Designing a minibinder against an ATP-binding protein from Spongiactinospora

A tryptophan sits on an accessible β-strand of this Spongiactinospora ATP-binding protein, with a pair of arginines following it and the phenylalanines of a helix nearby. This surface was the site for a 65-residue minibinder. All structures and outcomes here were computed, and none was checked by experiment.

Target sequence, possibly one domain of the protein: MNVQYGVRAPWIGGDTSALNWRRSFHGRVDEIGGARDFVGFLLANTRFAEQAEFAVSEFAGNALRHTISGQRGGWFCVHIGMGANGMAISDHGGPRATVCVAVRDLGGSGIPAIEVREGHESRGGLAAIAEFAVTLGCDGSPQRGHLVWAELGLPEAA

Starting binder: MLKLFKDDLNGLVVRVYDDDELKPIPIEDITGKELFKLIRKASDGKKRVDVTFDDDEKTITVDIF

Folding the sequences together gives this model.
């Protein structure tokens, strides 16, 4: 599976996104459930809810295991970006809604939160995300922290 | 449909900043119903809207650009 490095998330921090949601969580494993609940609640009436919940759980878990986010005083930030109309999220009738789900971590070790050291064995969760996401990527640096993101919800060309 | 604000705003202080240029201008605290209407109006106008939850201060900040 290919992970895109150095590629900006299309919805996060961009000037074209119509609606952006942000919520920070303490850098502890017991906060991951809250992150899932936040994402699931915002997307509850869409086909993206389960995929987004899974993605944010995997991204947050990686942030806690591999970055300063998991250390004392650490935190991670969940971002949800919605397309230009923002309010057009629907899973009925095949709309072209787009959603980006991301986690920002605090960086630290010089290794991105997504690691590609050997094949796929230690990154099973990210491989699953890559199978259902339109795009999966990572942007940022160890100095500034990373934004790990998945773009969901565009149908592939028929 | 997005229904977060109708159900989630009980017990939260909501602050809205409407800045269509360079600097947010604070607007007085509003109810969740008023916030939902403001976000819908701004989104229909295709303005950028950033919504930030601060669990420590128990606030929701809405920035409209």
């Amino acid at each position: 599976m290919n992970v895109q490095y150095g590629v900006r998330a299309p919805w996060i921090g961009g000037d074209t996104s119509a609606l952006n949601w942000r919520r920070s969580f303490h850098g502890r494993v017991d906060e991951i459930g809250g992150a899932r609940d936040f994402v699931g609640f915002l997307l509850a009436n869409t086909r993206f809810a389960e995929q987004a919940e899974f993605a944010v759980s995997e991204f947050a878990g990686n942030a806690l295991r591999h970055t300063i986010s998991g250390q004392r005083g650490g935190w991670f930030c969940v971002h949800i970006g919605m397309g230009a109309n923002g309010m057009a999220i629907s899973d009925h009738g095949g709309p072209r809604a787009t959603v980006c789900v991301a986690v920002r971590d605090l960086g630290g070790s010089g290794i991105p939160a997504i690691e590609v050291r050997e094949g796929h064995e230690s990154r099973g969760g990210l491989a699953a995300i890559a199978e259902f996401a339109v795009t999966l990527g990572c942007d940022g640096s160890p100095q500034r922290g990373h934004l790990v993101w998945a773009e969901l919800g565009l149908p592939e060309a028929a | 449909m997005l229904k977060l604000f109708k159900d989630d705003l009980n017990g939260l202080v909501v602050r809205v900043y409407d800045d269509d240029e360079l600097k947010p201008i604070p607007i007085e605290d509003i109810t969740g119903k008023e916030l939902f209407k403001l976000i819908r109006k701004a989104s229909d106008g295709k303005k950028r809207v950033d919504v930030t939850f601060d669990d420590d201060e128990k606030t929701i900040t809405v920035d409209i650009f």

Substitutions always refer to the binder, and the residues it contacts belong to the target. At the start, the binder's third strand made backbone hydrogen bonds through Val49, Val51 and Phe53 to the target's Ala18, Asn20 and Arg22, while its N-terminal loop lay against the target's Trp21. Each design was compared with its parent, the best design up to then.

The first design combined L2N, F5T, V14L and D54Y. Leu2 and Phe5 had rested on Trp21, while the other positions had no stable contact. It scored level with the parent, which was kept. The binder shifted, giving up those loop contacts, but its Leu35 reached Trp21 and Phe41 and its Phe36 reached Leu19. The helix may have compensated for the loop.

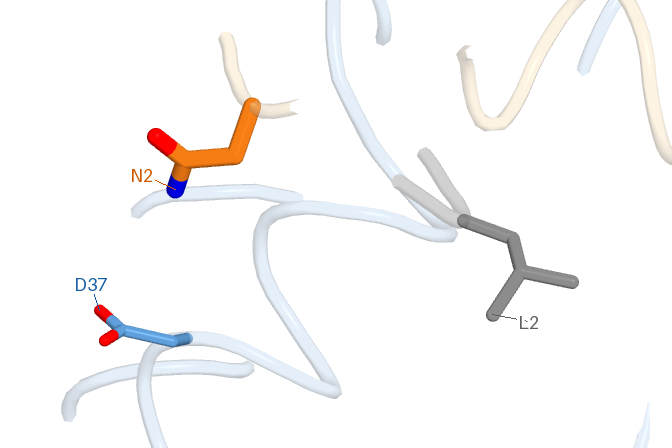
L2N near target Asp37, with the old binder overlaid on the new pose, the old side chain gray, the new one orange and the target blue. The close-ups each come from a single predicted structure, whose polar contacts are dashed; a bond that most other predictions lack is treated as absent in the text.

L4V and F53W altered Leu4, which touched Trp21 and Phe41, and Phe53, which lay against Trp21, Arg23 and Phe38. The pair underperformed in silico. In a shifted pose, Val4 lost contact, and Trp53 kept its backbone bond but traded Trp21 for Phe41. Poorer coverage of the target's tryptophan may have been the cost.

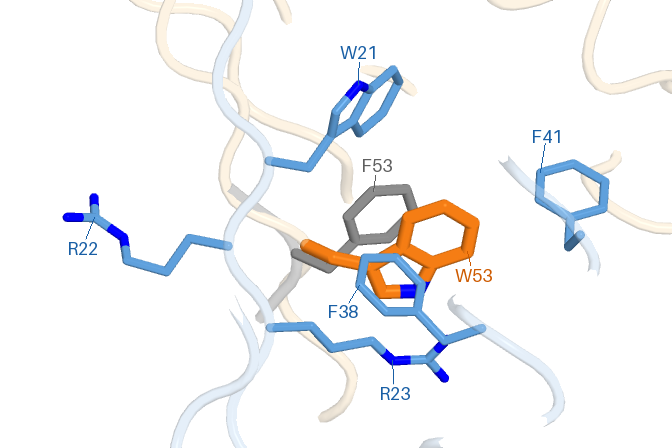
F53W with target Trp21, Arg22, Arg23, Phe38 and Phe41.

Next came F5G, V49Y, F53Y and D55E. Phe5 and Phe53 had touched Trp21, Val49 had lain on Leu19, and Asp55 had formed a salt bridge with Arg23. The predicted loss was large. The binder could not be placed reliably, so the cause is unclear, although much of the pairing strand had changed at once.

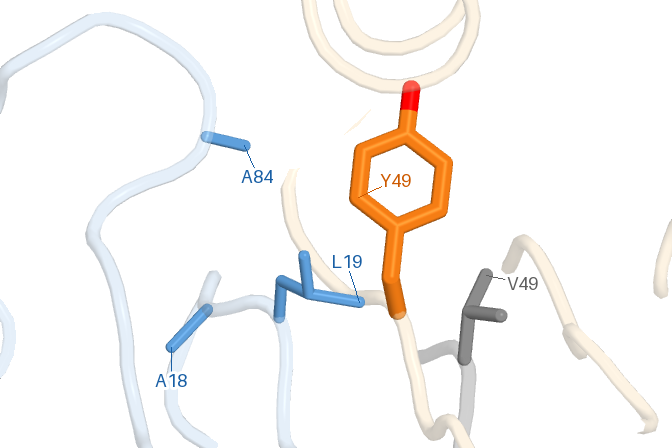
V49Y with target Ala18, Leu19 and Ala84.

K47R and D55Y replaced a lysine that grazed Ala18 and the aspartate paired with Arg23. This design scored below the parent. Tyr55 leaned on Arg23 without offering a countercharge, and the binder's Arg48 came close to the target's Arg22. Both changes plausibly worsened the electrostatics.

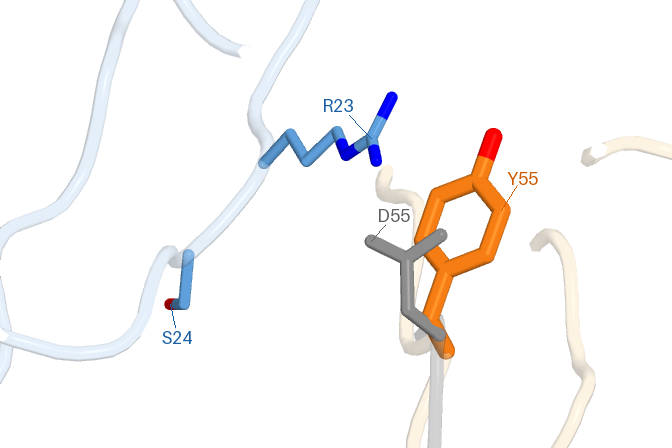
D55Y with target Arg23 and Ser24.

In K3Y, L4V, D8Y and V51M, the main contacts at stake were Leu4 on Trp21 and Phe41, and Val51 on Trp21. Lys3 was peripheral and Asp8 had no steady partner. The set was predicted to destabilize the complex severely. No dependable pose emerged, though losing valine's β-branched preference for strands could have contributed.

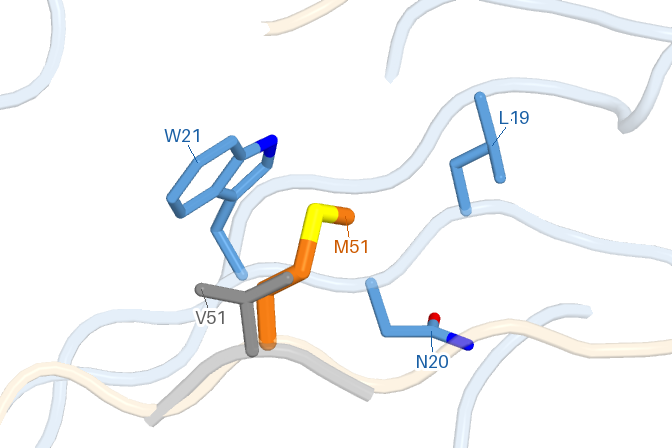
V51M with target Leu19, Asn20 and Trp21.

L4F, S43K, R48K and F53V changed the hydrophobic contacts of Leu4 and Phe53, along with Ser43 near Asn85 and Arg48 near the target's Gly14 loop. The predicted outcome was essentially unchanged, and the parent stayed. Phe4 only brushed Arg23, and Val53 let go of Phe38 while holding Trp21 and Arg23. Lys43 reached Leu19 and Lys48 formed a salt bridge with Asp15, perhaps offsetting those losses.

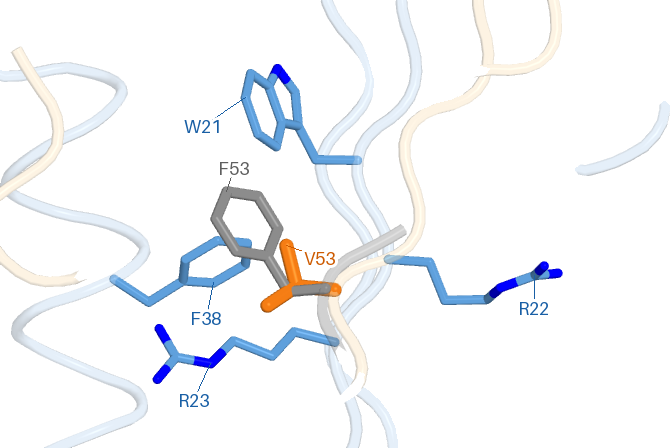
F53V with target Trp21, Arg22, Arg23 and Phe38.

L2Q and R48V removed Leu2 from Trp21 and shortened the arginine that skimmed the Gly14 loop. The design scored about the same and was not adopted. Gln2 had no regular partner, Val48 stayed marginal, and the binder's Thr52 settled against Arg22. Neither original side chain seemed essential in this pose.

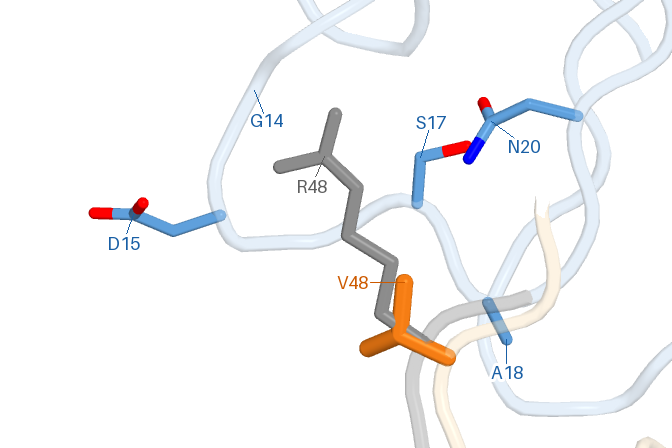
R48V with target Gly14, Asp15, Ser17, Ala18 and Asn20.

Of the residues replaced by F5T, P24I, K33E and F36I, only Phe5 had a steady contact, with Trp21. This design outperformed the parent in silico and took its place, with all four substitutions carried forward. The pose shifted and the binder's helix engaged: Ile36 met Trp21, Leu42 and Met82, Glu33 hydrogen-bonded to Asn45, and Arg40 lay on Leu19. Thr5 and Ile24 stayed off the target. An aliphatic side chain nestling into that hydrophobic patch is an attractive explanation, but no substitution was isolated.

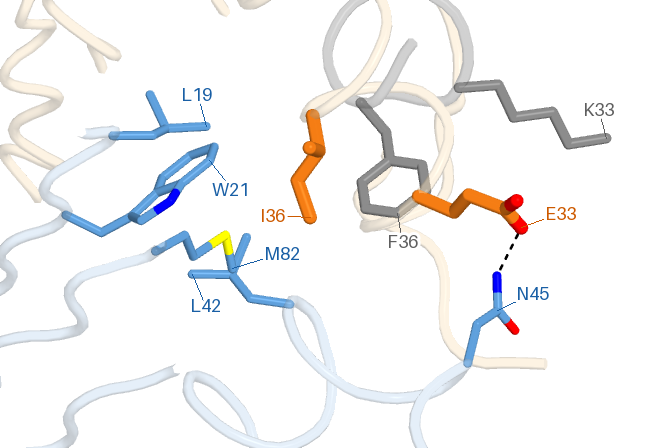
F36I and K33E with target Leu19, Trp21, Leu42, Asn45 and Met82, the old binder overlaid on the new pose.

L4I, G45M, K46R and F53K followed. In the new parent, Leu4 touched Phe41, Gly45 bordered Ala84, Lys46 made a backbone hydrogen bond to Ser17, and Phe53 held its original contacts. The result was a large predicted loss, with no trustworthy placement. Lysine at 53 would put a positive charge among aromatic rings and beside Arg23, a likely liability.

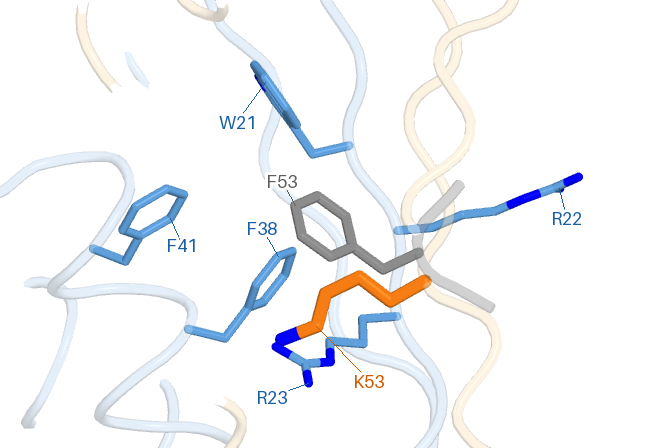
F53K with target Trp21, Arg22, Arg23, Phe38 and Phe41, the variant overlaid on the parent's pose.

I39K and R48H replaced an isoleucine lying on Trp21 and an arginine now hydrogen-bonded to the Gly14 backbone. The design scored far below the parent, and its position on the target was uncertain. Since position 48 had tolerated change in the earlier pose, suspicion falls mainly on the charge introduced at 39.

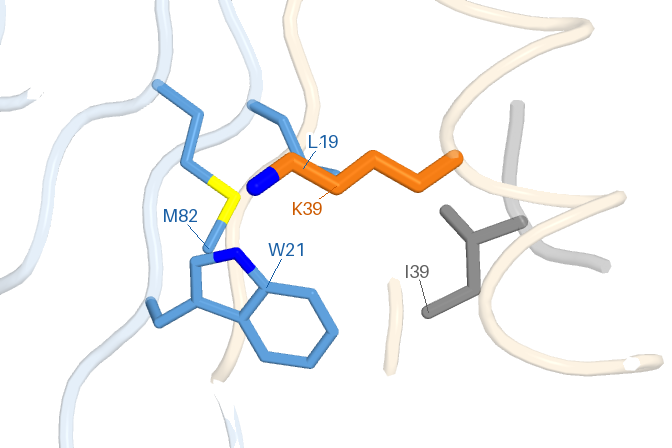
I39K with target Leu19, Trp21 and Met82, the variant overlaid on the parent's pose.

K3R and G32D involved residues at the fringe of Phe41, with Gly32 also near Leu42. Together they were predicted to destabilize the complex strongly. Arg3 made no lasting contact, while Asp32 pressed against Phe41, where a carboxylate would probably lose hydration without gaining a partner.

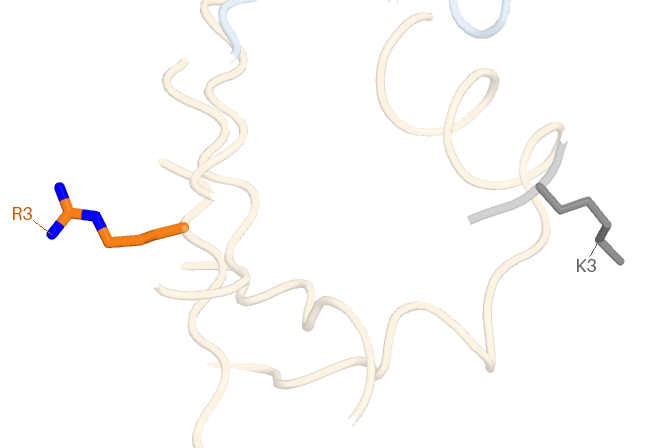
K3R, with the old binder overlaid on the new pose and no target residue near enough to draw.

L4F, G32A, K47F and D55N altered Leu4 on Phe41, Gly32 beside Leu42, Lys47 near Ser17 and Ala18, and the Asp55 salt bridge. This design underperformed badly in silico. Phe4 lost contact, Ala32 met Leu42, Phe47 remained peripheral, and the binder's Arg40 left Leu19. Asn55 hydrogen-bonded to Arg23 and the Ser24 backbone, but neutral bonds may not have replaced the charge pair.

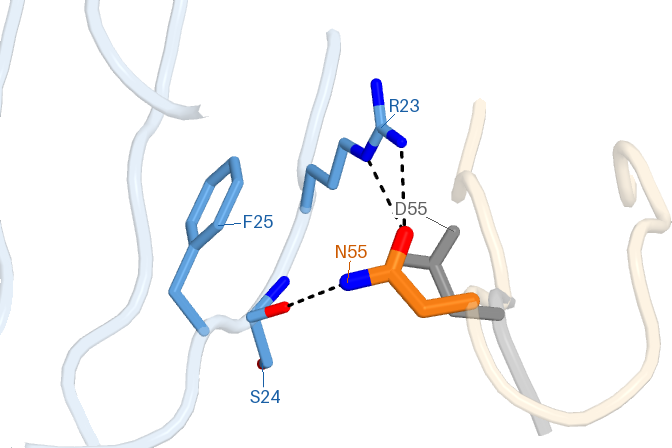
D55N with target Arg23, Ser24 and Phe25.

L2W, I30W, T31G and D50Y changed loop residues that skimmed Phe41 and an aspartate hydrogen-bonded to Asn20. A large predicted loss followed. None of the new loop residues held the target, and Tyr50 lay against Asn20, bonding instead to the Gly13 backbone. Losing an acid near Arg22 may have mattered, as may disturbing the binder's loops.

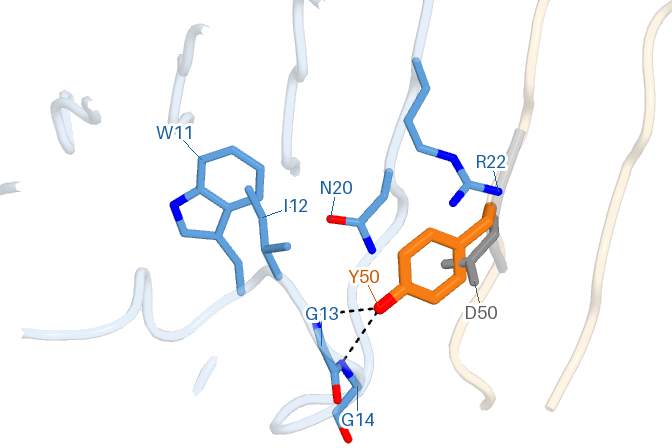
D50Y with target Trp11, Ile12, Gly13, Gly14, Asn20 and Arg22.

With G32V and K47H, the old contacts were light: Gly32 by Phe41 and Leu42, and Lys47 by Ser17 and Ala18. The design scored below the parent. Both new residues stayed marginal, and the binder's Leu4 came off Phe41. Bulk at 32 might have nudged the binder away from the target's helix.

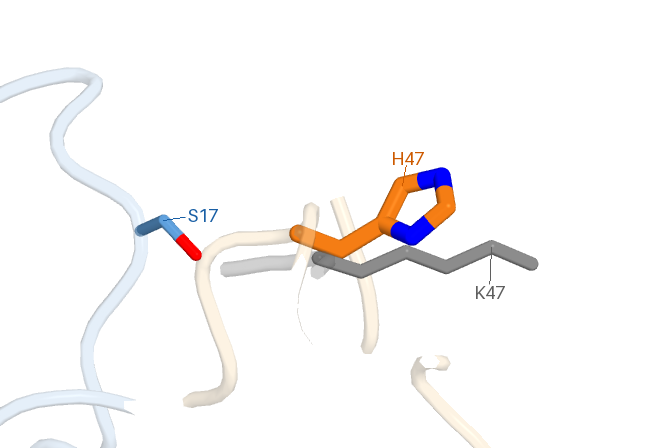
K47H with target Ser17.

I30L, I36T, R40Y and D55A replaced Ile30 near Phe41, Ile36 in the hydrophobic patch, Arg40 on Leu19 and the Gly83 backbone, and Asp55 at Arg23. The design fell far short of the parent in silico. Thr36 exchanged the patch for Met87, Tyr40 kept Leu19 but lost the hydrogen bond, and Ala55 hardly reached Arg23. The binder's Asp8 took over the salt bridge, apparently too little to make up for the weakened helix contacts.

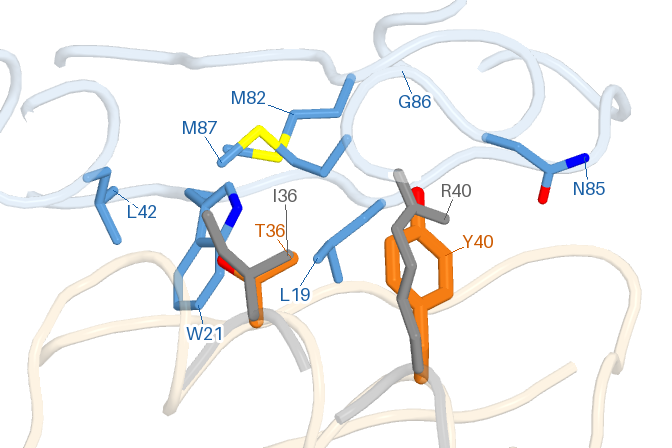
R40Y and I36T with target Leu19, Trp21, Leu42, Met82, Asn85, Gly86 and Met87.

D18K and K47P changed a strand residue with no steady target contact and the loop lysine that grazed Ser17 and Ala18. The design scored far above the parent, and both substitutions were carried forward. The contacts do not explain this, being unchanged at both positions. Proline may have stiffened the loop leading into the pairing strand, or Lys18 may have helped through charge or folding.

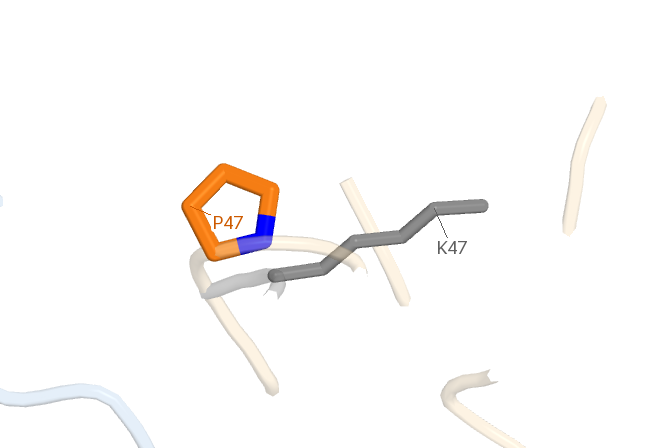
K47P, with no target residue near enough to draw.

V51M and T52I lay within the pairing strand, where Val51 touched Trp21 and Thr52 hydrogen-bonded to Arg22. They were predicted to destabilize the complex substantially. Met51 kept its backbone bonds and spread onto Leu19 and Asn20, while Ile52 touched Arg22 without the hydrogen bond. Broader contact apparently did not make up for the missing hydroxyl or a less suitable strand residue.

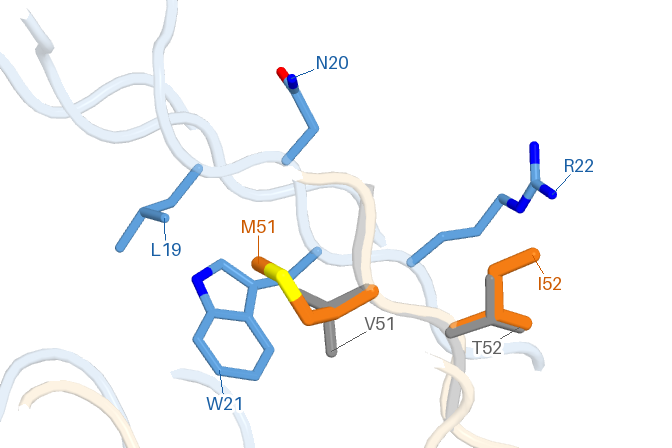
V51M and T52I with target Leu19, Asn20, Trp21 and Arg22.

L2V, K3D, R48A and D50H replaced peripheral residues near Phe41 and Gly14, plus Asp50, which now bonded to Asn20 and formed a salt bridge with Arg22. The predicted loss was large. Val2 and Asp3 were out of contact, Ala48 was marginal, and His50 merely rested on Asn20. The loss of Asp50's polar bonds is the likeliest cause.

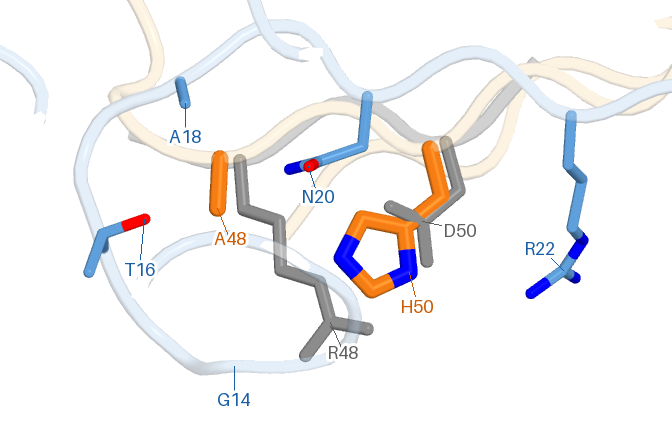
R48A and D50H with target Gly14, Thr16, Ala18, Asn20 and Arg22.

I30F, T31Y, G32F and L35M changed residues bordering Phe41 and a leucine lying on both Trp21 and Phe41. This design scored far below the parent. Phe32 reached Phe41 and Leu42, but the other new residues made no stable contact, and the binder's Ile36 lost Met82. The ring at 32 may have wedged the helix away.

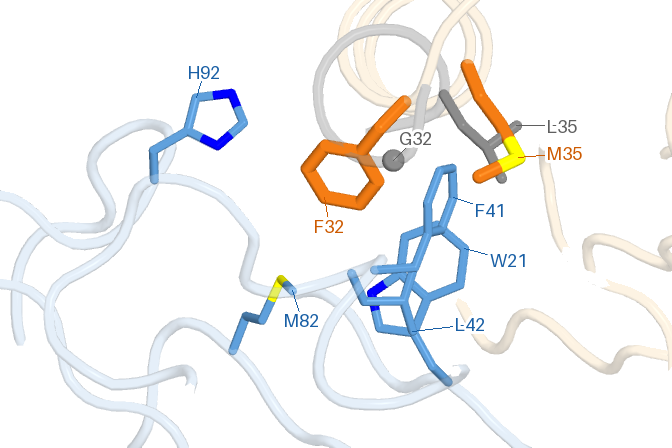
G32F and L35M with target Trp21, Phe41, Leu42, Met82 and His92.

The best design overall was the one that added D18K and K47P to F5T, P24I, K33E and F36I. It scored far above the start, with a confidently predicted interface.

Final binder: MLKLTKDDLNGLVVRVYKDDELKIIPIEDITGEELIKLIRKASDGKPRVDVTFDDDEKTITVDIF

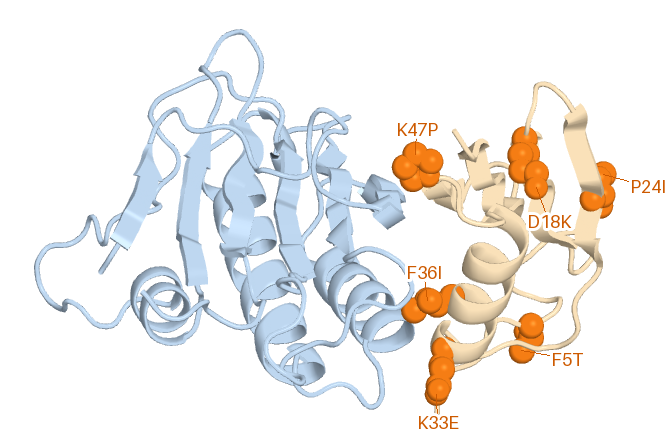
The final complex, with the target pale blue, the binder pale orange and side chains that differ from the start as orange spheres.

The predictions favor a binder that pairs a strand with the target's Ala18 to Arg22 and surrounds Trp21 with hydrophobic side chains. On the binder's strand, that means valines at 49 and 51 and a nonpolar residue at 53, with phenylalanine retained and valine tolerated in one combination. On its helix, Leu35, Ile36 and Ile39 cover Trp21, with Leu35 also reaching Phe41 and Ile36 reaching Met82. Leu4 adds to the Phe41 contact, and Arg40 lies on Leu19 while bonding to the Gly83 backbone.

The target's Arg22 and Arg23 appear to want acidic and hydrogen-bonding partners, supplied by the binder's Asp50, Thr52 and Asp55. Pro47 and Lys18 are favored as a pair, for reasons the interface does not reveal. The changes to avoid, each seen only alongside others, are charged or polar residues facing Trp21, anything larger than glycine at 32, methionine at 51, and replacement of either aspartate.